User: The target is regulatory protein Cgi121 from Methanocaldococcus jannaschii: MIIRGIRGARINNEIFNLGLKFQILNADVVATKKHVLHAINQAKTKKPIAKSFWMEILVRASGQRQIHEAIKIIGAKDGNVCLICEDEETFRKIYELIGGEIDDSVLEINEDKERLIREIFKIRGFGNVVERVLEKIALIELKKE

The starting antibody Fv, numbered sequentially along each chain, is: VH: QVQLQESGPGLVKPSETLSLTCTVSGFSVSSYRLHWVRQAPGKGLEWLGVINPDGNTYYNTPFTSRLTISVDTSKNQFSLKLSSVTAADTAVYYCARSENNAFLHWGQGTLVTVSS VL: EIVLTQSPDFQSVTPKEKVTITCRASQSIGFLLHWYQQKPDQSPKLLIKHASTLLSGIPSRFSGSGSGTDFTLTINSLEAEDAATYYCQQFDSKPWTFGQGTKLEIK

Backbone model:
């Protein structure tokens, strides 16, 4: 499984029609690679909310149980994205369609990004934002459908 | 057609600032990732750095304290300034445009010699 | 920083021969490698992107293969115009780096 940040991607809606095993997130909402790895682990080990493993990653990363809210919150837009692919061949095919600069630094926290993440995940206080996001997505199991 | 052309002094004194301009045509400097690459005489290619459309820059490690890459959108140009030069900075300097991390379009290169 | 090591540094070759140039990365870079050709007094020219994709207009005698750490550029029937220096370049992580180059000369 491959996880890469991409700066300046252009989302080509054709990527969703190729039957490929991938997920693509808005990197501006991603609290480092740890956030993504945690969501992947939940998608492997918890009772599914979504019908596909790849959509489950997005749902878990969003901290939401409702798929439409999850997509609204962390679904990829043109710009900085986190591309998650099953293998190198999938990564190559998707990357050739969306372009951009491979740059894992888009997954890191900065001041503007931390402010947005705290607002989206409703994190209060001055604690480590990454750990607080991991706590929020872990608590999705306790939320009533 | 896409074209890039380097210009600037061919001779720079040690300790001074090397200043080059890349004039482009067929595209806007604000829309693409733009790079400087150099090649010392008889040596290989060395990537110096990039400026992205959002203004973000990244400089190769040996140059982080000496290199500035900037854009002048009104002239459709981007530039390199390399401070405190030595003879080791003698090279052919290329400007280049990348697409999906590939250098498809290069300038012709300009030789800059650092000598007293 | 990712070091790219090419082999050989130099090779004198006869037209029509098959030529193989290798590039080894100091860590895995997947398919994130390009090959360039540079003729004397010219700018580099992109030949092959993403390890194996031949650019439009490049002769089919050129091919690329490999992934991970080991990559190969092949010229299946060398032409005199192929005398040049060849560079691999990685774009897996910054700083982007080039191999030291392989110079091909005609015997």
């Amino acid at each position: 499984m491959i996880i890469r940040g991409i700066r300046g991607a252009r989302i080509n809606n054709e990527i969703f029609n190729l039957g490929l095993k991938f997920q693509i997130l808005n990197a501006d909402v991603v609290a480092t690679k740890k956030h993504v790895l945690h969501a992947i682990n939940q998608a492997k080990t918890k009772k599914p909310i979504a019908k596909s493993f790849w959509m489950e990653i997005l749902v878990r990363a969003s901290g939401q149980r409702q798929i439409h809210e999850a997509i609204k919150i962390i679904g990829a837009k043109d710009g900085n994205v986190c591309l998650i692919c099953e293998d190198e061949e999938t990564f190559r095919k998707i990357y050739e369609l969306i372009g951009g600069e491979i740059d894992d630094s888009v997954l890191e926290i900065n001041e503007d990004k931390e402010r947005l993440i705290r607002e989206i995940f409703k994190i209060r206080g001055f604690g480590n934002v990454v750990e607080r996001v991991l706590e929020k997505i872990a608590l999705i199991e306790l939320k009533k459908e | 057609q896409v074209q890039l052309q380097e210009s600037g002094p061919g001779l720079v004194k040690p300790s001074e600032t090397l200043s080059l301009t890349c004039t482009v045509s067929g595209f806007s400097v604000s829309s693409y990732r733009l790079h400087w690459v150099r090649q010392a005489p008889g040596k290989g290619l060395e990537w110096l750095g990039v400026i992205n459309p959002d203004g973000n820059t990244y400089y190769n490690t040996p140059f982080t304290s000496r290199l500035t890459i900037s854009v002048d959108t009104s002239k459709n140009q981007f530039s390199l300034k390399l401070s405190s030069v030595t003879a080791a900075d003698t090279a052919v300097y290329y400007c280049a445009r990348s697409e999906n991390n590939a250098f498809l379009h290069w300038g012709q290169g300009t030789l800059v010699t650092v000598s007293s | 920083e990712i070091v790219l090591t090419q082999s050989p540094d130099f090779q004198s070759v006869t037209p029509k021969e098959k030529v193989t140039i290798t590039c080894r990365a100091s860590q895995s870079i997947g398919f994130l490698l390009h090959w360039y050709q540079q003729k004397p007094d010219q700018s580099p020219k992109l030949l092959i992107k993403h390890a194996s994709t031949l650019l439009s207009g490049i002769p089919s005698r050129f091919s690329g293969s490999g992934s991970g750490t080991d990559f190969t550029l092949t010229i299946n029937s060398l032409e005199a115009e192929d005398a040049a220096t060849y560079y691999c370049q990685q774009f897996d992580s910054k700083p982007w780096t080039f191999g030291q180059g392989t110079k091909l000369e005609i015997k």

Expert: All structures and effects here are computed predictions, with none confirmed by experiment.

User: What does VH p.Arg33Lys/p.Asn52Gln/p.Asn101Arg do?

Expert: VH Arg33 lies against target Gly100 and Glu101, VH Asn52 grazes the target, and VH Asn101 hydrogen-bonds to target Tyr95. Predicted affinity decreases sharply. No reliable pose emerges to explain why.

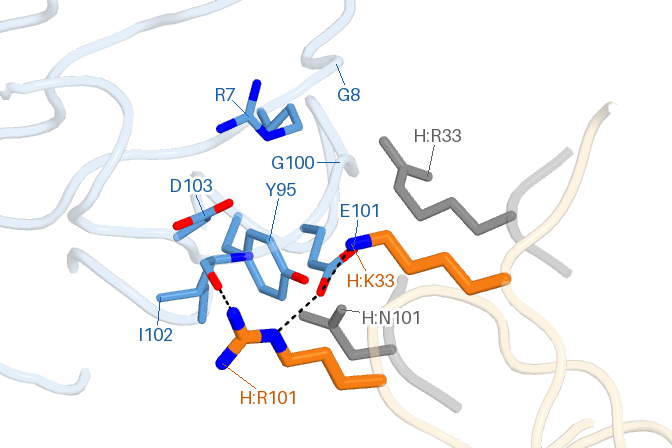
VH p.Arg33Lys/p.Asn101Arg with target Arg7, Tyr95 and Glu101; old side chains are gray, new ones orange, target residues blue. Only one of the repeated predictions is pictured each time, with dashes for its possible hydrogen bonds; the description keeps to bonds found in a majority of the models.

User: And VH p.Asn56Ser/p.Glu99Gln?

Expert: VH Asn56 brushes target Arg7, while VH Glu99 has no steady partner. The predicted effect is slightly positive, making this variant the template for further substitutions. VH Ser56 makes no lasting contact, but the VH Gln99 backbone hydrogen-bonds to target Glu101. Removing negative charge near that glutamate may help.

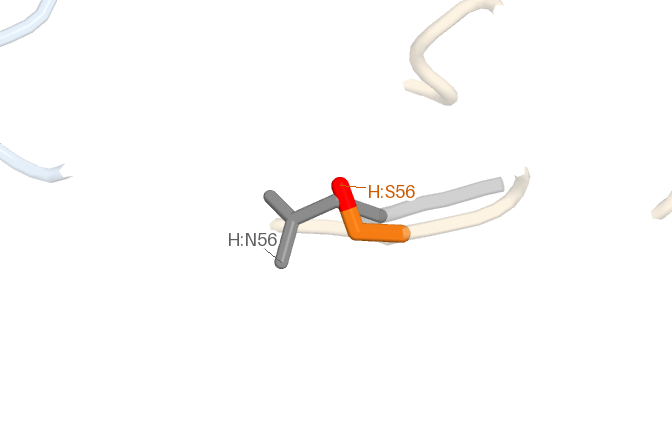
VH p.Asn56Ser, with the old binder overlaid on the new pose.

User: What about VH p.Gln99Arg with VL p.His50Tyr/p.Asp92Trp?

Expert: VH Gln99 bonds to target Glu101, VL His50 hydrogen-bonds to target Glu96, and VL Asp92 forms a salt bridge with target Arg4. The variant is predicted to weaken binding. All three interactions disappear, and aromatic packing on target Tyr95 and Arg4 apparently cannot compensate.

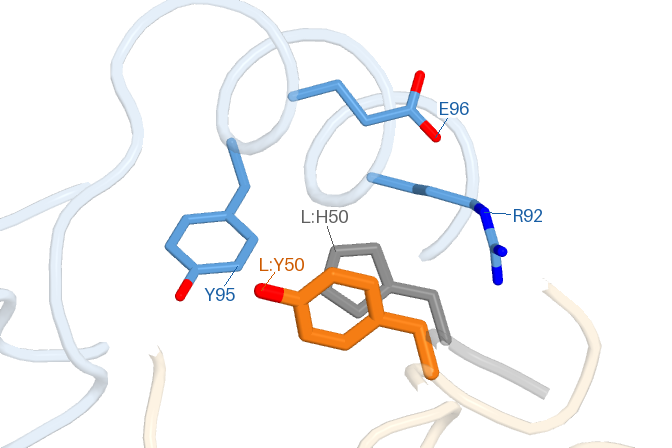
VL p.His50Tyr with target Arg92, Tyr95 and Glu96.

User: How does VH p.Arg33Lys/p.Gln99Arg fare?

Expert: In the template, VH Arg33 bridges target Glu101 and Asp103, and VH Gln99 has its backbone bond. The pair is computed to be strongly unfavorable. VH Lys33 bridges only target Glu101, and VH Arg99 loses contact, suggesting that this polar network matters.

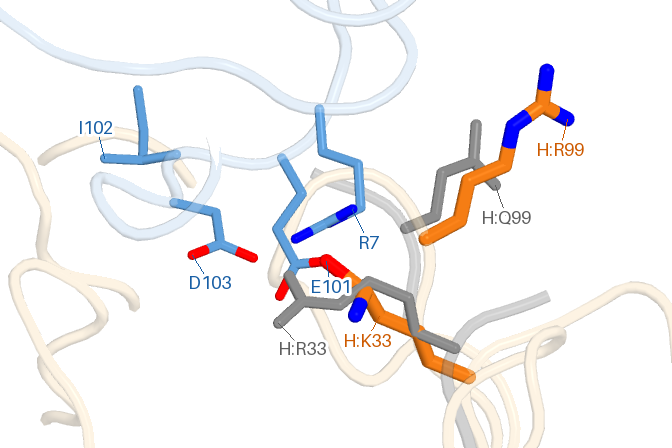
VH p.Arg33Lys/p.Gln99Arg with target Arg7, Glu101 and Asp103.

User: And VH p.Asn52Asp/p.Asn101Asp?

Expert: VH Asn52 touches target Arg7, and VH Asn101 meets target Glu101 and Ile102. Predicted affinity decreases. VH Asp52 gains a salt bridge to target Arg7, but the new carboxylates sit near target Asp103 and Glu101, which probably repel them.

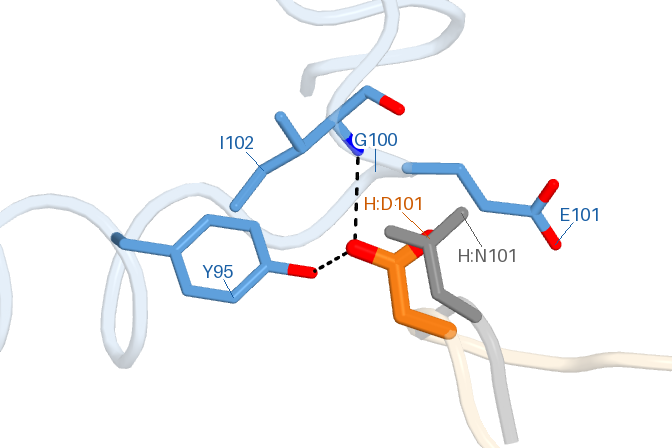
VH p.Asn101Asp with target Tyr95, Glu101 and Ile102.

User: What about VH p.Phe103Leu with VL p.Lys94Phe?

Expert: VH Phe103 has no stable target contact; VL Lys94 pairs with target Asp103. Predicted affinity is essentially unchanged, so the template stays. Neither new residue engages the target, though contacts gained with target Tyr95 and Glu96 may offset the lost salt bridge.

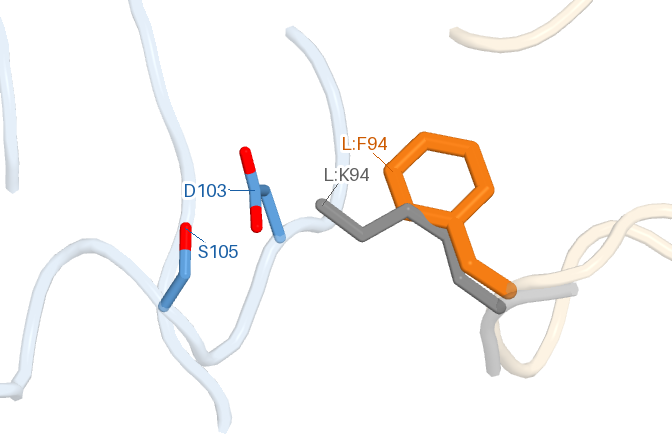
VL p.Lys94Phe with target Asp103 and Ser105.

User: And VL p.His50Asn/p.Trp96His?

Expert: VL His50 contacts target Arg92, Tyr95 and Glu96, while VL Trp96 skims target Glu101. The predicted effect is neutral, and the template stands. VL Asn50 keeps only the backbone bond to target Arg92, and VL His96 has no partner. VL Thr53 now bonds to target Glu96, perhaps compensating.

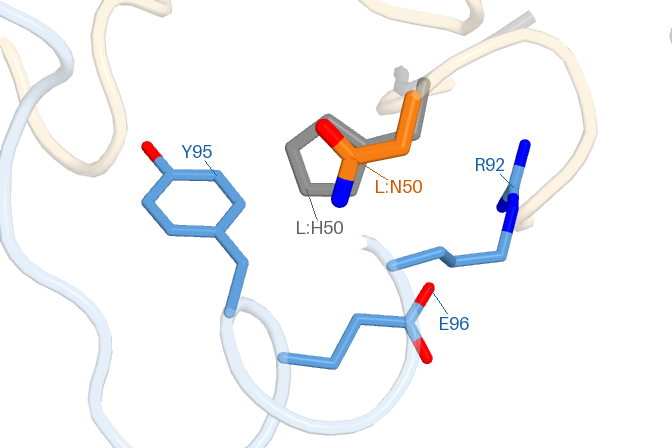
VL p.His50Asn with target Arg92, Tyr95 and Glu96.

User: What does VH p.Ser98Tyr/p.Asn101Met with VL p.Ser52Arg do?

Expert: VH Ser98 and Asn101 both touch target Glu101, and VL Ser52 hydrogen-bonds to target Arg92. Predicted affinity increases slightly, and this becomes the template. VH Tyr98 hydrogen-bonds to target Tyr95 and the Gly100 backbone, while VH Met101 covers target Tyr95, Glu96 and Gly99. VL Arg52 bridges target Glu89, despite the like charge of target Arg92. These gains seem to narrowly outweigh salt bridges lost at target Arg7 and Asp103.

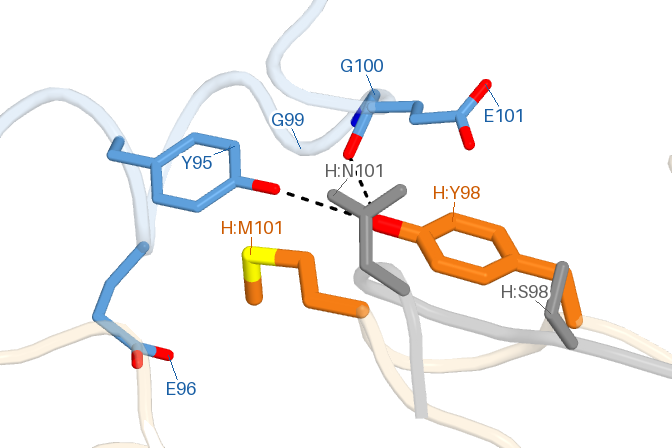
VH p.Ser98Tyr/p.Asn101Met with target Tyr95, Glu96 and Gly100, the old binder overlaid on the new pose.

User: And VH p.Met101Asn with VL p.Arg52Asp?

Expert: VH Met101 rests on target Tyr95, Glu96 and Gly99; VL Arg52 pairs with target Glu89. The predicted effect is negative. VH Asn101 bonds to target Tyr95, and VL Asp52 switches to target Arg92. Losing the earlier salt bridge and both VH Tyr98 hydrogen bonds may be responsible.

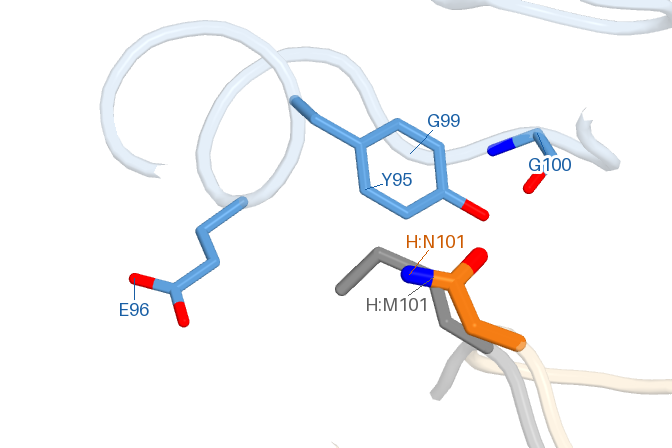
VH p.Met101Asn with target Tyr95, Glu96 and Gly99.

User: How about VH p.Tyr98Asn/p.Met101Leu?

Expert: Both original residues engage target Tyr95 and the nearby loop. The variant is predicted to weaken binding greatly. Without a dependable pose, the cause stays unclear.

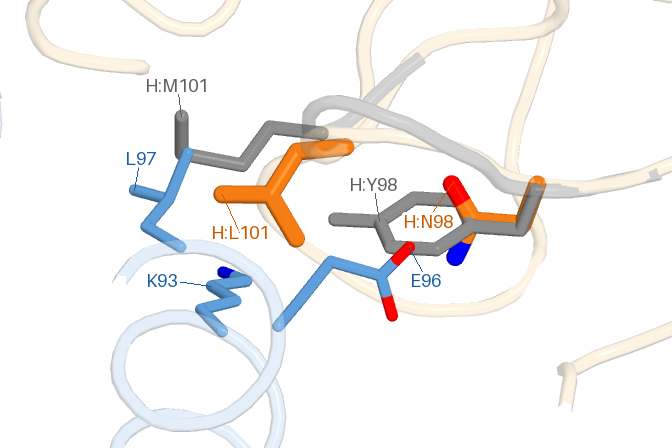
VH p.Tyr98Asn/p.Met101Leu with target Lys93, Glu96 and Leu97, the old binder overlaid on the new pose.

User: And VH p.Tyr98His/p.Met101Ser with VL p.Asp92Tyr?

Expert: VH Tyr98 and Met101 hold the region around target Tyr95, and VL Asp92 bridges target Arg4. Predicted affinity decreases steeply. The new side chains merely touch target Glu101, Tyr95 and Arg4, respectively. Lost hydrogen bonds, packing and charge pairing could all contribute.

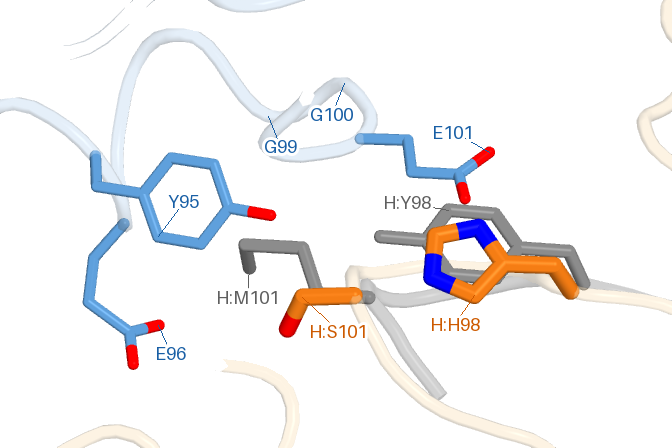
VH p.Tyr98His/p.Met101Ser with target Tyr95, Gly100 and Glu101.

User: What about VH p.Arg33His/p.Met101Lys with VL p.His50Asn?

Expert: VH Arg33 bridges target Glu101; VH Met101 and VL His50 contact target Tyr95 and Glu96. Computed affinity hardly moves, so the template remains. VH His33 touches target Arg7 and Glu101, while VH Lys101 forms a salt bridge and VL Asn50 a hydrogen bond with target Glu96. This may balance the loss of VH Tyr98's hydrogen bonds.

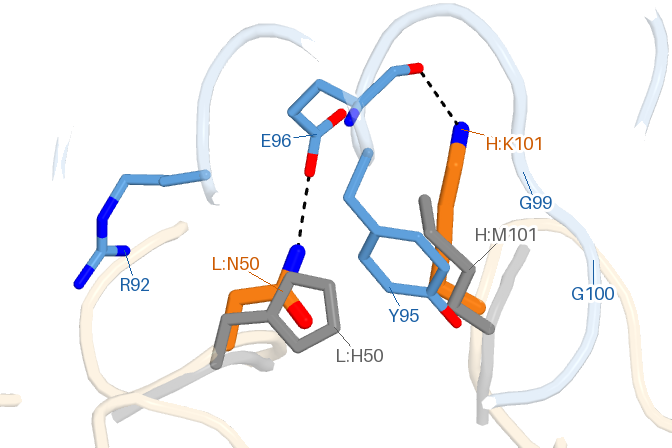
VH p.Met101Lys and VL p.His50Asn with target Arg92, Tyr95 and Glu96.

User: And VH p.Arg33Asn with VL p.Lys94Thr?

Expert: Both original residues pair with target Glu101, and VL Lys94 also reaches target Asp103. The predicted effect is strongly negative. No trustworthy pose results, but removing two positive charges facing this acidic loop is a plausible cause.

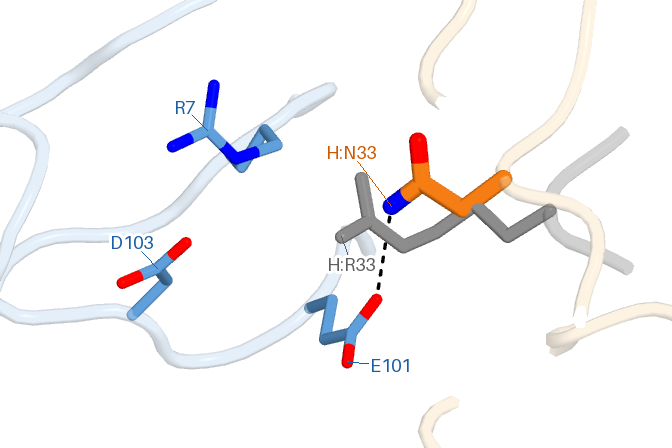
VH p.Arg33Asn with target Arg7, Glu101 and Asp103.

User: How does VH p.Arg33Glu with VL p.Arg52Tyr fare?

Expert: These arginines bridge target Glu101 and Glu89, respectively. Replacing them is computed to be highly unfavorable. The pose is uncertain, so repulsion between VH Glu33 and the acidic loop is only a guess.

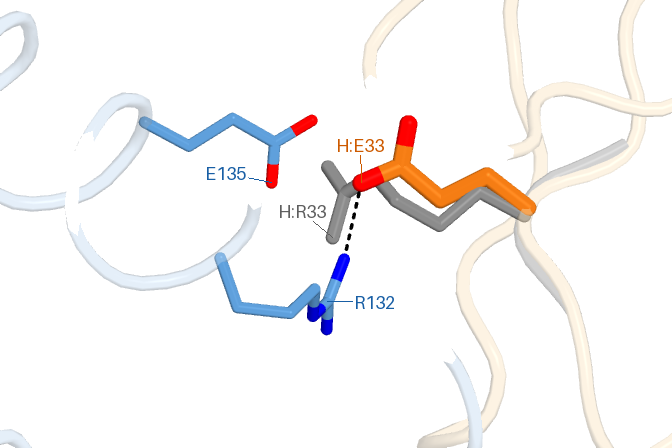
VH p.Arg33Glu with target Arg132 and Glu135, the old binder overlaid on the new pose.

User: And VH p.Met101Asn/p.Phe103Leu?

Expert: VH Met101 lies across target Tyr95, Glu96 and Gly99, while VH Phe103 lacks steady contact. This variant is predicted to strengthen binding and becomes the template. VH Asn101 hydrogen-bonds to the backbone of target Tyr95, a residue VL Phe91 now also touches. VH Leu103 stays off the target and might act indirectly. Each substitution appears earlier with another partner and no gain, so neither can claim sole credit.

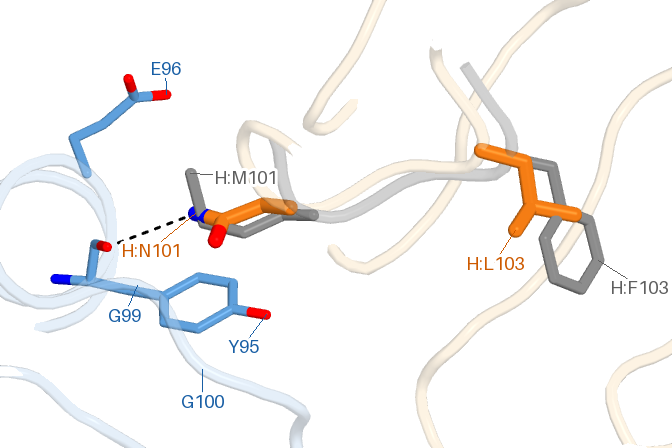
VH p.Met101Asn/p.Phe103Leu with target Tyr95, Glu96 and Gly99.

User: What about VH p.Arg33Leu/p.Asn101Ile with VL p.His50Arg?

Expert: VH Arg33 rests on target Gly100 and Glu101, VH Asn101 bonds to target Tyr95, and VL His50 to target Arg92 and Glu96. Predicted affinity decreases drastically, with no credible pose to show why.

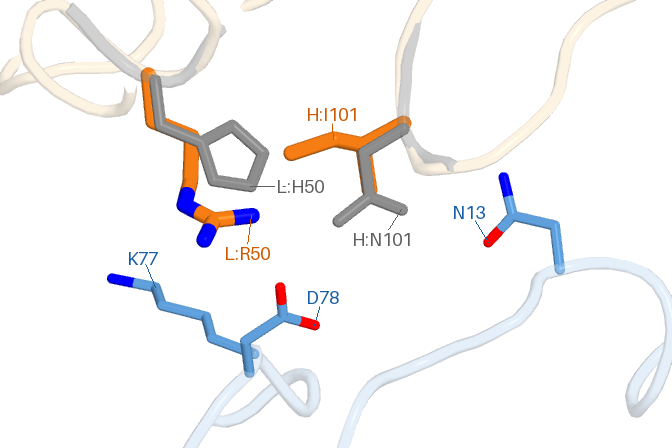
VH p.Asn101Ile and VL p.His50Arg with target Asn13, Lys77 and Asp78, the old binder overlaid on the new pose.

User: Which design is best overall?

Expert: It carries VH p.Asn56Ser/p.Ser98Tyr/p.Glu99Gln/p.Phe103Leu and VL p.Ser52Arg. Its interface is confidently modelled, and its predicted affinity is far above the starting design's: VH: QVQLQESGPGLVKPSETLSLTCTVSGFSVSSYRLHWVRQAPGKGLEWLGVINPDGSTYYNTPFTSRLTISVDTSKNQFSLKLSSVTAADTAVYYCARYQNNALLHWGQGTLVTVSS VL: EIVLTQSPDFQSVTPKEKVTITCRASQSIGFLLHWYQQKPDQSPKLLIKHARTLLSGIPSRFSGSGSGTDFTLTINSLEAEDAATYYCQQFDSKPWTFGQGTKLEIK

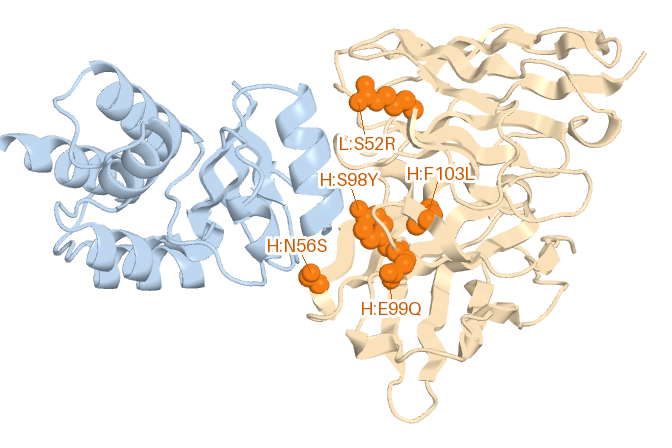
The final complex, target pale blue and binder pale orange, with side chains differing from the start as orange spheres.

User: What does this target want from a binder?

Expert: The predictions favor surrounding target Tyr95 with aromatics at VL 31 and 91, plus VH Tyr98 and Asn101 for hydrogen bonds. Methionine or lysine also seems tolerated at VH 101, and glutamine at VH 99 and leucine at VH 103 may help indirectly.

Around this core they favor complementary side chains: VH Arg33 and VL Lys94 at the target's Glu101–Asp103 loop, VL Asp92 at target Arg4, VL Arg52 at target Glu89, and VL Lys49 and His50 at target Glu96.

They argue against adding acids near that loop, stripping its positive partners, shrinking VH Tyr98, or placing arginine at VH 99 or aromatics at VL 92. Of the replacements for VH Arg33, only histidine appears without a large predicted loss. Every variant combines substitutions, so these single-position preferences remain inferences.